Mutating an antibody against a fungal peptidylprolyl isomerase

The target, a peptidylprolyl isomerase from Dikarya: MRFTSLLCGVIGATVVFAKLNPEDLLDVGEVGIEITKQIPIDECKIKASNGDTVVVHYTGKLEESDEVFDSSYEREKPLTFQLGVGQVIRGWDLGLLGMCVGEERTLTIPSGYGYGTRGIPGLIPGDATLVFDVKLINAVNKN

The starting antibody Fv, numbered sequentially along each chain: VH: EVQLVESGGGLVQPGGSLRLSCAASGFFQPLDYTHWVRQAPGKGLEWVASILPSLGITYYADSVKGRFTISADTSKNTAYLQMNSLRAEDTAVYYCARDADAGILRYWGQGTLVTVSS VL: DIQMTQSPSSLSASVGDRVTITCRASQSIRYELAWYQQKPGKAPKLLIYSVPVLQSGVPSRFSGSRSGTDFTLTISSLQPEDFATYYCQQSYGYTPTFGQGTKVEIK

A model of the two together, with the target as the first chain:
């Protein structure tokens, strides 16, 4: 009896291929969304939707090092932009959808939804995963 | 909504100088790049220069290095292209473009024509 | 410099045709490629980025794909408003570079 037969039976259908290509790994992962302050449904008067003008406070850091690279709190001014139209990185356009005003989220943004293989010199390395703590201060729905 | 308006184009003799402006209105983000892209008559798009104003980072195409300087005034939400030692091959429509993720040109102005001719 | 070689330089097509435009990078740029449409007298307009991702408001008849360093823009059923010049652009390096352009003309 070969031991490989026993491992296959226990591990199930999982197959490990020896040739994974980490250099060309498309960042097909999704934006990770963790709601860190939930707004009760009966108190959620406005949800952020594509096309809305939104106002957010945020702190952005590198996942690997925990270094903060940007914060609206340090500027003492929230960021105002139109959601879903590419005024911000794609990870924000996807990760802020459905936020209630007052809600807080931690977004984990793979580099393909952020600053890609290039990054920003001296600030964000290439292929960096970004972590944002975001608070939705206000939203004006587009009708 | 982001709007970009270029200005400062015109007719100039070879060896002359011009300063282009790109006034942006609407949304501001600290990590936005501003780019200048030119298009000679009947030709394709050629990237010229980029600036990330929040960090003072600039890049130039080899064809303009040492002659052109990109700058920004964040208080006016305006980027500039100072063009010195102009040559006939610099004749083009100059567009400014802006993006949120450094390299994807999502917003464009309508362009300003620079003609370098004696 | 990363060179982007675009082909064909021009093509003639009729409304309803399937149109394919190819762009080749001189080195690996992974998924970092965008496509722009430019109509005469107008600024370029972003169509597609990161290979297959459609910009907001772009019709679904436009699609992008990649095979190694070869990238393809496809228009599945050409419409009258699609007669324009198309450019690819790499966003992999710090200095973006464009293909030479493909002019799509009415037959």
């Amino acid at each position: 009896m070969r031991f490989t037969s026993l491992l296959c039976g226990v591990i199930g259908a999982t197959v490990v291929f020896a040739k994974l290509n980490p250099e060309d790994l498309l960042d097909v992962g999704e934006v990770g969304i963790e709601i860190t302050k939930q707004i009760p449904i009966d108190e959620c008067k406005i949800k952020a939707s594509n096309g809305d003008t939104v106002v957010v406070h945020y702190t952005g850091k590198l996942e690997e090092s925990d270094e903060v690279f940007d914060s609206s709190y340090e500027r003492e001014k929230p960021l105002t932009f139109q959601l879903g139209v590419g005024q911000v990185i794609r990870g924000w356009d996807l990760g802020l959808l459905g936020m209630c005003v007052g809600e807080e989220r931690t977004l984990t943004i793979p580099s393909g939804y952020g600053y890609g293989t290039r990054g920003i010199p001296g600030l964000i390395p290439g292929d960096a995963t970004l972590v944002f703590d975001v608070k939705l201060i206000n939203a004006v729905n587009k009708n | 909504e982001v709007q970009l308006v270029e200005s400062g184009g015109g007719l100039v003799q070879p060896g002359g100088s011009l300063r282009l402006s790109c006034a942006a209105s609407g949304f501001f983000q600290p990590l936005d790049y501003t780019h200048w892209v030119r298009q000679a008559p009947g030709k394709g798009l050629e990237w010229v220069a980029s600036i990330l104003p929040s960090l003072g980072i600039t890049y130039y195409a080899d064809s303009v290095k040492g002659r052109f300087t990109i700058s920004a005034d964040t208080s006016k939400n305006t980027a500039y292209l100072q063009m010195n030692s102009l040559r006939a091959e610099d004749t083009a429509v100059y567009y400014c473009a802006r993006d949120a993720d450094a390299g994807i040109l999502r917003y464009w102005g309508q362009g300003t024509l620079v003609t370098v001719s004696s | 410099d990363i060179q982007m070689t675009q082909s064909p330089s021009s093509l003639s097509a009729s409304v309803g045709d399937r149109v394919t435009i190819t762009c080749r990078a001189s080195q690996s740029i992974r998924y970092e490629l965008a496509w722009y449409q430019q109509k005469p007298g107008k600024a370029p307009k972003l169509l597609i980025y990161s290979v297959p991702v459609l910009q907001s408001g772009v019709p679904s008849r436009f699609s992008g794909s990649r095979s190694g360093t070869d990238f393809t823009l496809t228009i599945s059923s050409l419409q009258p408003e699609d007669f324009a010049t198309y450019y690819c652009q790499q966003s992999y390096g710090y200095t973006p570079t464009f293909g030479q352009g493909t002019k799509v003309e009415i037959k």

All the structures and outcomes here are predictions from computer models, and none has been tested in an experiment.

Q: Is predicted binding impaired by light-chain R30K, in CDR-L1?

A: No, it is about the same as for the starting design, which remains the running best. Light-chain Arg30 rests against target Thr117 and forms a salt bridge with target Asp127. Lysine keeps the positive charge and the Thr117 contact, but the salt bridge is absent from this model. Since little changes without it, that ion pair probably contributes only modestly.

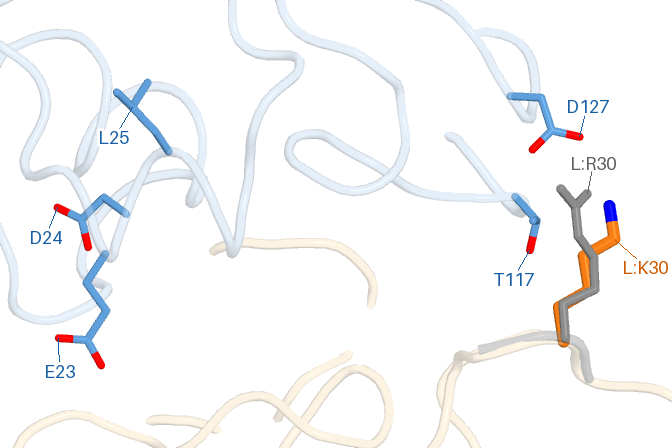
Light-chain R30K with target Thr117 and Asp127, showing the old side chain in gray, the new one in orange and the target's residues in blue. The close-ups each come from a single predicted structure, whose polar contacts are dashed; the discussion ignores those that don't recur across predictions.

Q: How would you classify the predicted effect of heavy-chain G103A, in CDR-H3: enhancing, neutral or detrimental?

A: Neutral, and the mutation is not kept. Heavy-chain Gly103 only grazes Arg118, in a target loop. Alanine adds a methyl group that lies against this arginine, while elsewhere light-chain Tyr31 loses touch with target Leu26. There seems to be room for a small side chain here, but no net benefit from it.

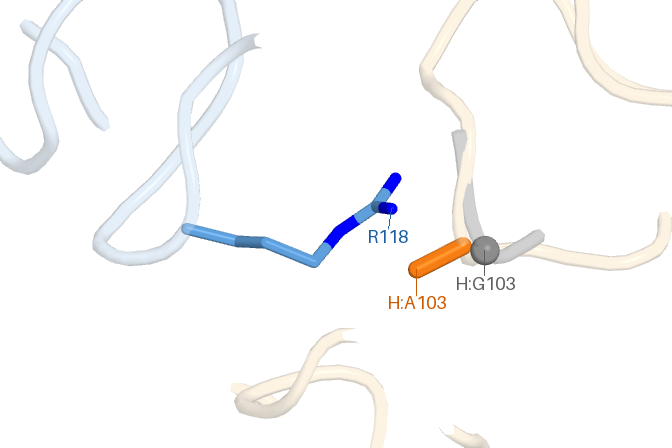
Heavy-chain G103A beside target Arg118.

Q: Does heavy-chain G103E leave the target bound more firmly in the model than the running best does?

A: No, much less firmly, so glycine stays. A glutamate near target Arg118 might look like a ready-made salt bridge, yet the variant has no reliable pose in which to inspect one. Perhaps a spot that accepts glycine or alanine is too tight for a long, charged side chain. Opposite charges help only when the geometry lets them meet.

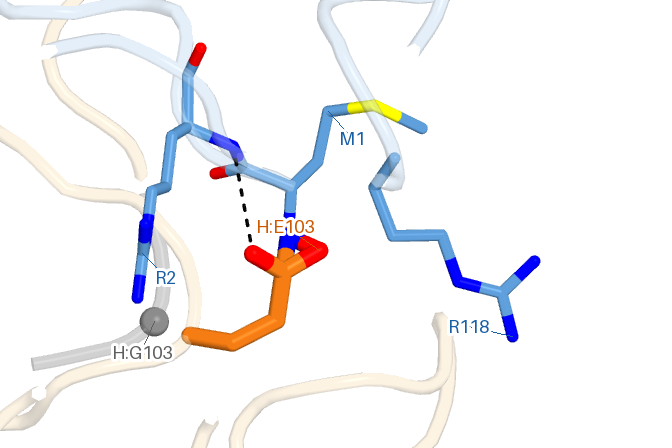
Heavy-chain G103E with target Met1, Arg2 and Arg118.

Q: What is the expected affinity change for the heavy-chain A102W + G103D variant?

A: A large decrease, and both mutations are dropped. In the running best, heavy-chain Ala102 hydrogen-bonds through its backbone to target Arg118, with Gly103 just beside it. After the change, the model cannot place the antibody with any certainty. A bulky ring and a new carboxylate could each disturb this stretch of CDR-H3, and the trial cannot divide the blame between them.

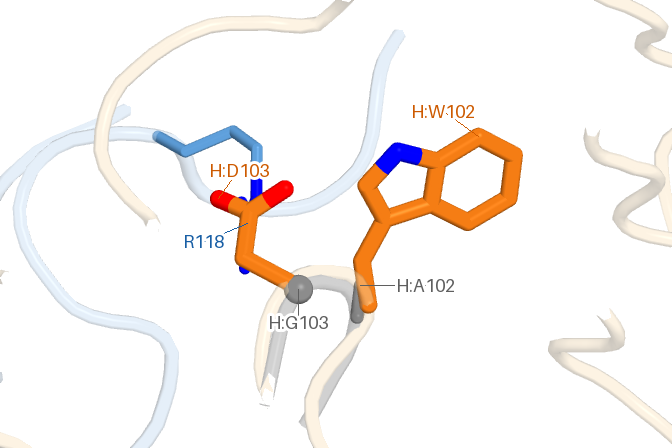
Heavy-chain A102W + G103D near target Arg118, with the variant laid onto the earlier design's pose.

Q: Does heavy-chain P30S, in CDR-H1, impair predicted binding?

A: Yes, it does, and the running best stands. Heavy-chain Pro30 lies against Arg75, in a target helix, and the serine variant yields no dependable binding arrangement. Serine is short and polar, so it may give up the proline's contact and backbone restraint without reaching anything that would compensate.

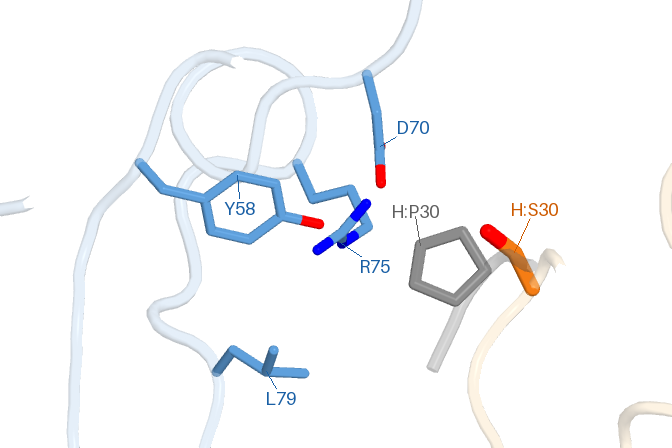
Heavy-chain P30S with target Tyr58, Asp70, Arg75 and Leu79.

Q: Is heavy-chain I57W, in CDR-H2, expected to be enhancing, neutral or detrimental?

A: Strongly detrimental, so isoleucine is retained. Heavy-chain Ile57 makes a nonpolar contact with Pro121, in a target loop. Tryptophan often stacks well on proline, but here it leaves the pose unresolved. A plausible reading is that the compact isoleucine fits a space that the broad indole ring cannot.

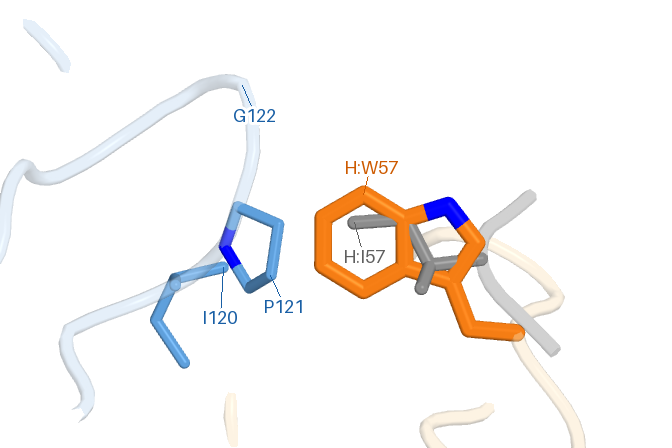
Heavy-chain I57W with target Ile120, Pro121 and Gly122.

Q: I'm curious about heavy-chain F27S + light-chain Y49Q. Is the target predicted to be held more firmly than by the running best?

A: No, far less firmly, and neither mutation is kept. Heavy-chain Phe27, in CDR-H1, covers target Leu79, Thr80 and Phe81 along a strand, and also meets Gln87. Light-chain Tyr49, in the framework, only brushes target Arg90. With both rings gone, no convincing complex emerges. Losing the phenylalanine is the likelier cause, because serine cannot cover a largely hydrophobic patch, but neither mutation is tried alone.

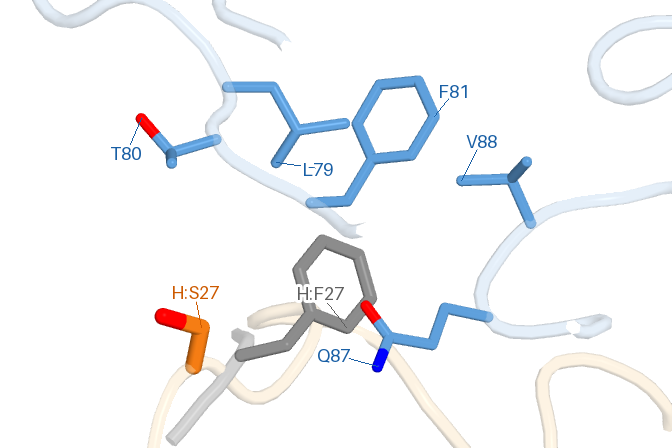
Heavy-chain F27S with target Leu79, Thr80, Phe81, Gln87 and Val88, the variant being laid onto the earlier design's pose.

Q: What change in affinity should we expect from heavy-chain G103W?

A: A decrease, so the running best is unchanged. Where glycine sits lightly beside target Arg118, tryptophan could in principle stack against the arginine, but the model finds no trustworthy pose. The series at this position suggests that only small residues fit. Size is probably not the whole story, since the smaller but charged glutamate fares worse than tryptophan.

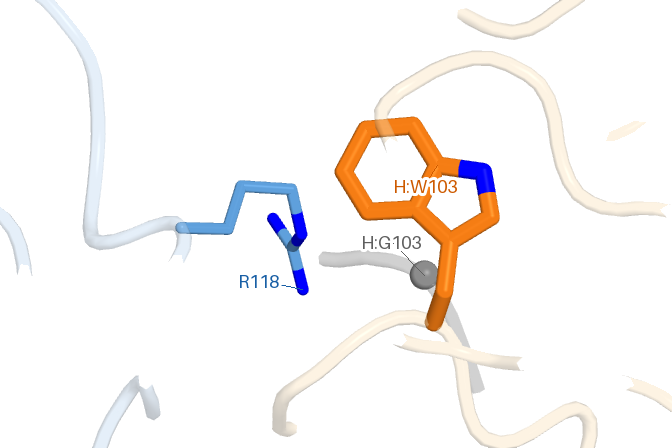
Heavy-chain G103W beside target Arg118.

Q: Is modelled binding impaired by light-chain Y94K, in CDR-L3?

A: Yes, severely, and the mutation is discarded. Light-chain Tyr94 leans on target Arg118 and Pro121, whereas the lysine variant cannot be placed reliably. Lysine would bring a positive charge close to that of Arg118, so repulsion is a reasonable suspect. This trial alone cannot separate the arrival of the charge from the loss of the ring.

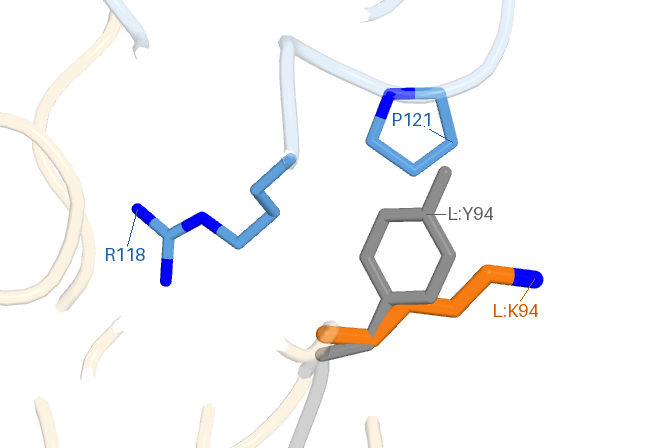
Light-chain Y94K with target Arg118 and Pro121.

Q: How would you classify light-chain R30K + Y31W for predicted affinity: enhancing, neutral or detrimental?

A: Neutral, so the starting design is still the running best. This time light-chain Lys30 keeps both the contact with target Thr117 and the salt bridge to target Asp127. At light-chain position 31, tyrosine touches target Leu26, and tryptophan touches target Asp27 instead. This part of CDR-L1 appears tolerant of conservative swaps, with contacts shifting at little cost or gain.

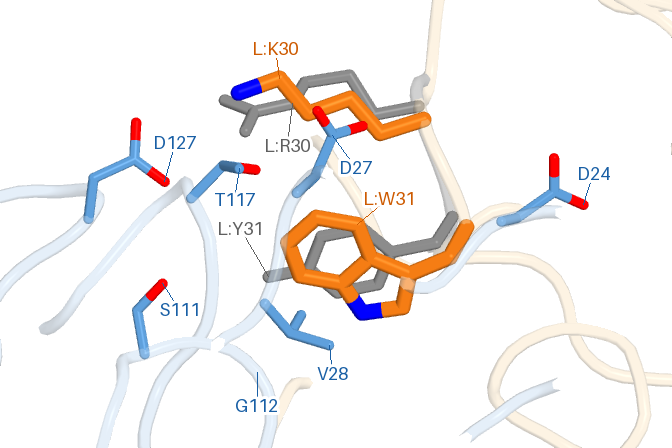
Light-chain R30K + Y31W with target residues including Asp27, Val28, Thr117 and Asp127.

Q: Does light-chain Y94Q give a firmer predicted hold on the target than the running best has?

A: Yes, a firmer one, and this variant becomes the running best. Glutamine makes only glancing contact with target Arg118 and Pro121, which the tyrosine presses against. Meanwhile light-chain Tyr31 moves from target Leu26 to Val28. These contacts do not readily explain the gain. They do suggest that the ring is dispensable, which makes charge the likelier problem with lysine: glutamine is also long and flexible, but neutral.

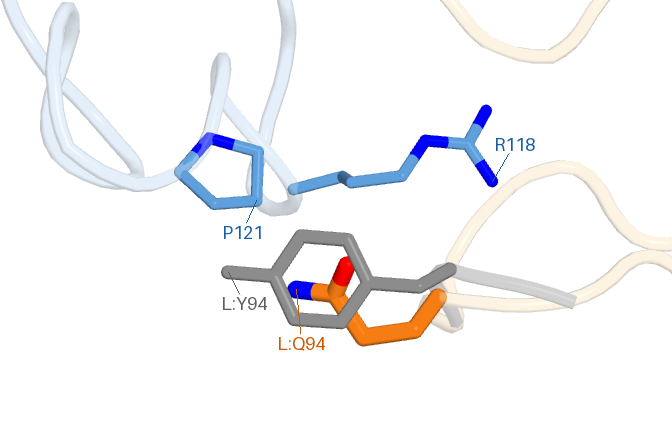
Light-chain Y94Q with target Arg118 and Pro121.

Q: What is the expected affinity change for heavy-chain A100P, in CDR-H3?

A: An increase, and the mutation joins light-chain Y94Q in the running best. Alanine touches target Gln87 and Val88, while proline touches only Gln87, and heavy-chain Phe27 also loses Val88. Next door, however, heavy-chain Asp101 gains a backbone hydrogen bond to target Arg118. Light-chain Arg30 also trades its packing against target Thr117 for a hydrogen bond. Proline restricts the backbone, so it may help by holding CDR-H3 in a shape that suits Arg118.

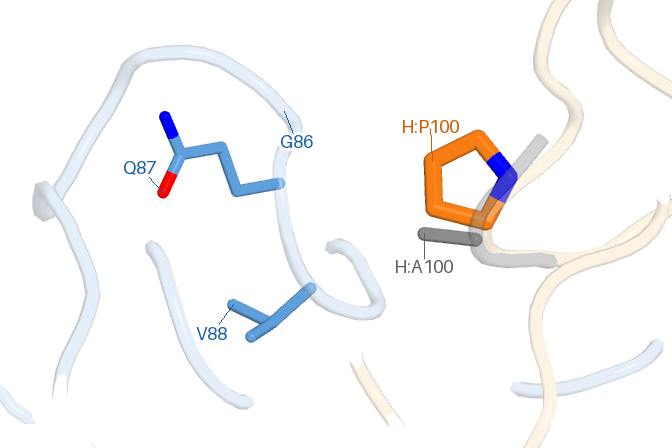
Heavy-chain A100P with target Gly86, Gln87 and Val88.

Q: Is predicted binding impaired by heavy-chain P30R + Y107S?

A: Not at all; it is enhanced, and both mutations are carried forward. In the design being mutated, heavy-chain Pro30 merely skims target Tyr58, Asp70, Arg75 and Leu79. Arginine reaches a target strand, forming a salt bridge with Asp70 and a hydrogen bond to the backbone of Phe69, although it also comes near the like charge of Arg75. In CDR-H3, heavy-chain Tyr107 hydrogen-bonds to the backbone of target Val85 and lies against Gly86 and Gln87, whereas serine makes no lasting contact.

The arginine's reach is an appealing explanation, and it would fit the poor showing of the much shorter serine at position 30. Still, the two mutations arrive together, so the gain belongs to the pair.

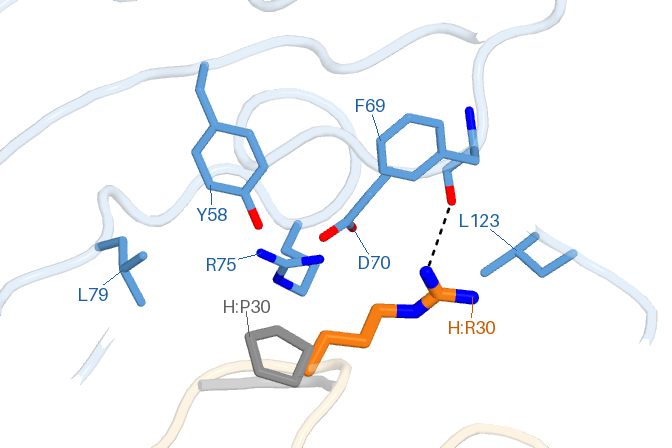
Heavy-chain P30R with target residues including Phe69, Asp70 and Arg75.

Q: Would you class heavy-chain R106F, in CDR-H3, as enhancing, neutral or detrimental in the model?

A: Strongly detrimental, and arginine stays. Both side chains rest on Gly86, in a target loop. The variant even adds contacts: heavy-chain Pro100 meets target Val88, and heavy-chain Asp101 forms a salt bridge and a hydrogen bond with target Arg90. The contacts therefore do not account for the loss, a reminder that gaining interactions need not improve a design.

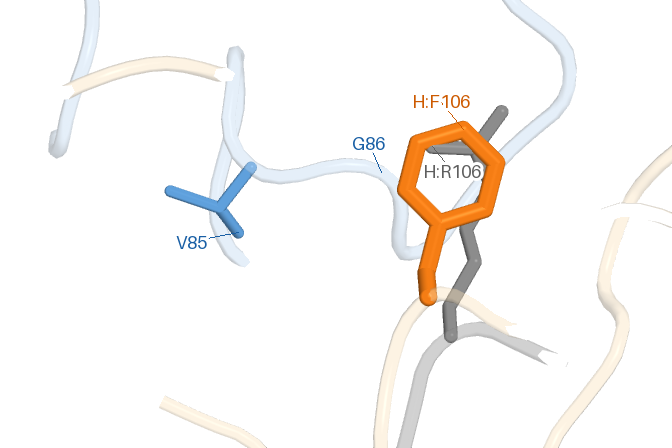
Heavy-chain R106F with target Val85 and Gly86.

Q: What about heavy-chain D101G + light-chain E32Y? Is the target expected to be bound more firmly than by the running best?

A: No, less firmly, and the pair is set aside. At heavy-chain position 101, glycine preserves the backbone hydrogen bond to target Arg118 but loses the aspartate's contact with target Ile89. In CDR-L1, light-chain Glu32 hydrogen-bonds to both the backbone and the side chain of target Thr117. Tyrosine simply lies against Gly116 and Thr117.

The surroundings adjust too. Light-chain Tyr92 and Gly93 gain backbone hydrogen bonds to target Thr117 and Arg118, respectively, and heavy-chain Pro100 picks up target Val88. Heavy-chain Tyr33 loses target Arg118, and heavy-chain Ala102 loses target Tyr115. The missing glutamate bonds or a looser CDR-H3 could be responsible, but their effects cannot be separated.

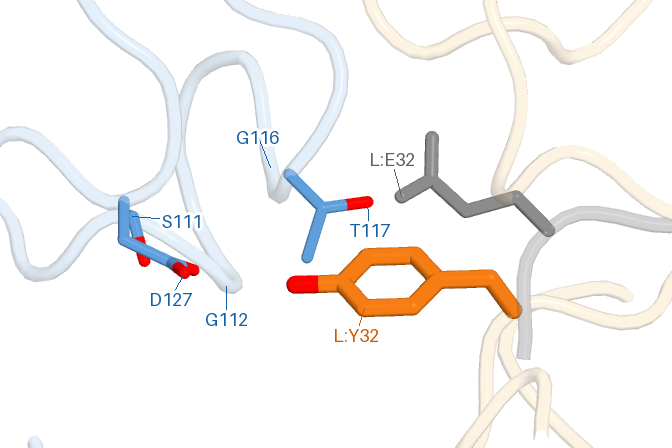
Light-chain E32Y with target residues including Gly116, Thr117 and Asp127.

Q: What affinity change is expected from heavy-chain D99Q, in CDR-H3?

A: A decrease, so the mutation is not adopted. Heavy-chain Asp99 forms a salt bridge with target Arg118, which the neutral glutamine hardly reaches. Heavy-chain Asp101 loses its backbone hydrogen bond to Arg118 as well, though light-chain Gly93 gains one, and several nonpolar contacts rearrange. The likely lesson is that a well-placed negative charge helps secure this arginine.

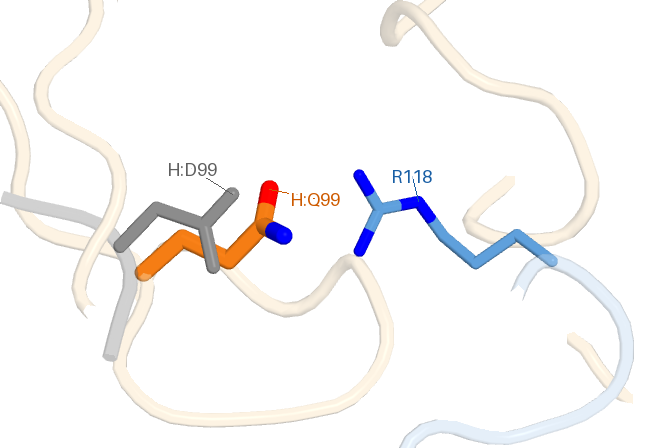
Heavy-chain D99Q beside target Arg118.

The best design overall carries heavy-chain P30R + A100P + Y107S and light-chain Y94Q. It is predicted to bind far better than the starting design, with a confidently modelled interface.

Its sequence is: VH: EVQLVESGGGLVQPGGSLRLSCAASGFFQRLDYTHWVRQAPGKGLEWVASILPSLGITYYADSVKGRFTISADTSKNTAYLQMNSLRAEDTAVYYCARDPDAGILRSWGQGTLVTVSS VL: DIQMTQSPSSLSASVGDRVTITCRASQSIRYELAWYQQKPGKAPKLLIYSVPVLQSGVPSRFSGSRSGTDFTLTISSLQPEDFATYYCQQSYGQTPTFGQGTKVEIK

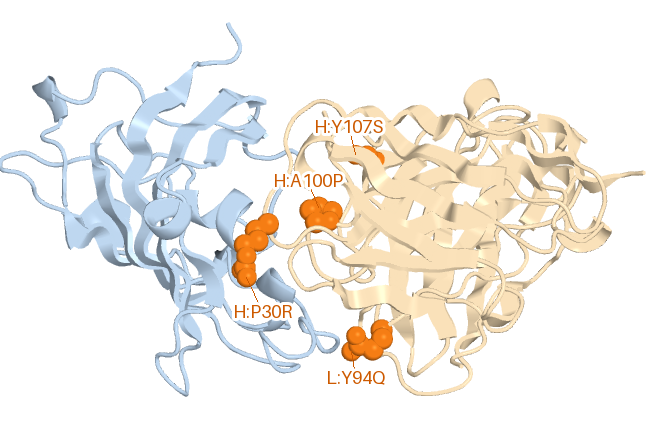
The whole final complex, with the target in pale blue, the antibody in pale orange and the side chains that differ from the start as orange spheres.

What, then, do the predictions favor against this target? Much of the interface centers on target Thr117 and Arg118. Arg118 is met by an acid at heavy-chain 99, the backbone of heavy-chain Asp101 and the ring of heavy-chain Tyr33. A neutral glutamine suits light-chain 94, and in the final model it hydrogen-bonds to the Arg118 backbone. Light-chain Glu32 supplies hydrogen bonds to Thr117. Within CDR-H3, the models prefer proline at 100, glycine or alanine at 103, and arginine over phenylalanine at 106.

Around that center, they favor keeping nonpolar side chains on nonpolar surfaces: heavy-chain Phe27 on the target strand from Leu79 to Phe81, heavy-chain Leu31 against target Phe69, Tyr115 and Leu123, and heavy-chain Ile57 on target Pro121. Arginine at heavy-chain 30, reaching target Asp70, is favored in combination with serine at heavy-chain 107. Light-chain 30 and 31 appear more forgiving.

The predictions argue against large or acidic residues at heavy-chain 103, tryptophan at heavy-chain 57, serine at heavy-chain 30, lysine at light-chain 94, and removing the charge at heavy-chain 99.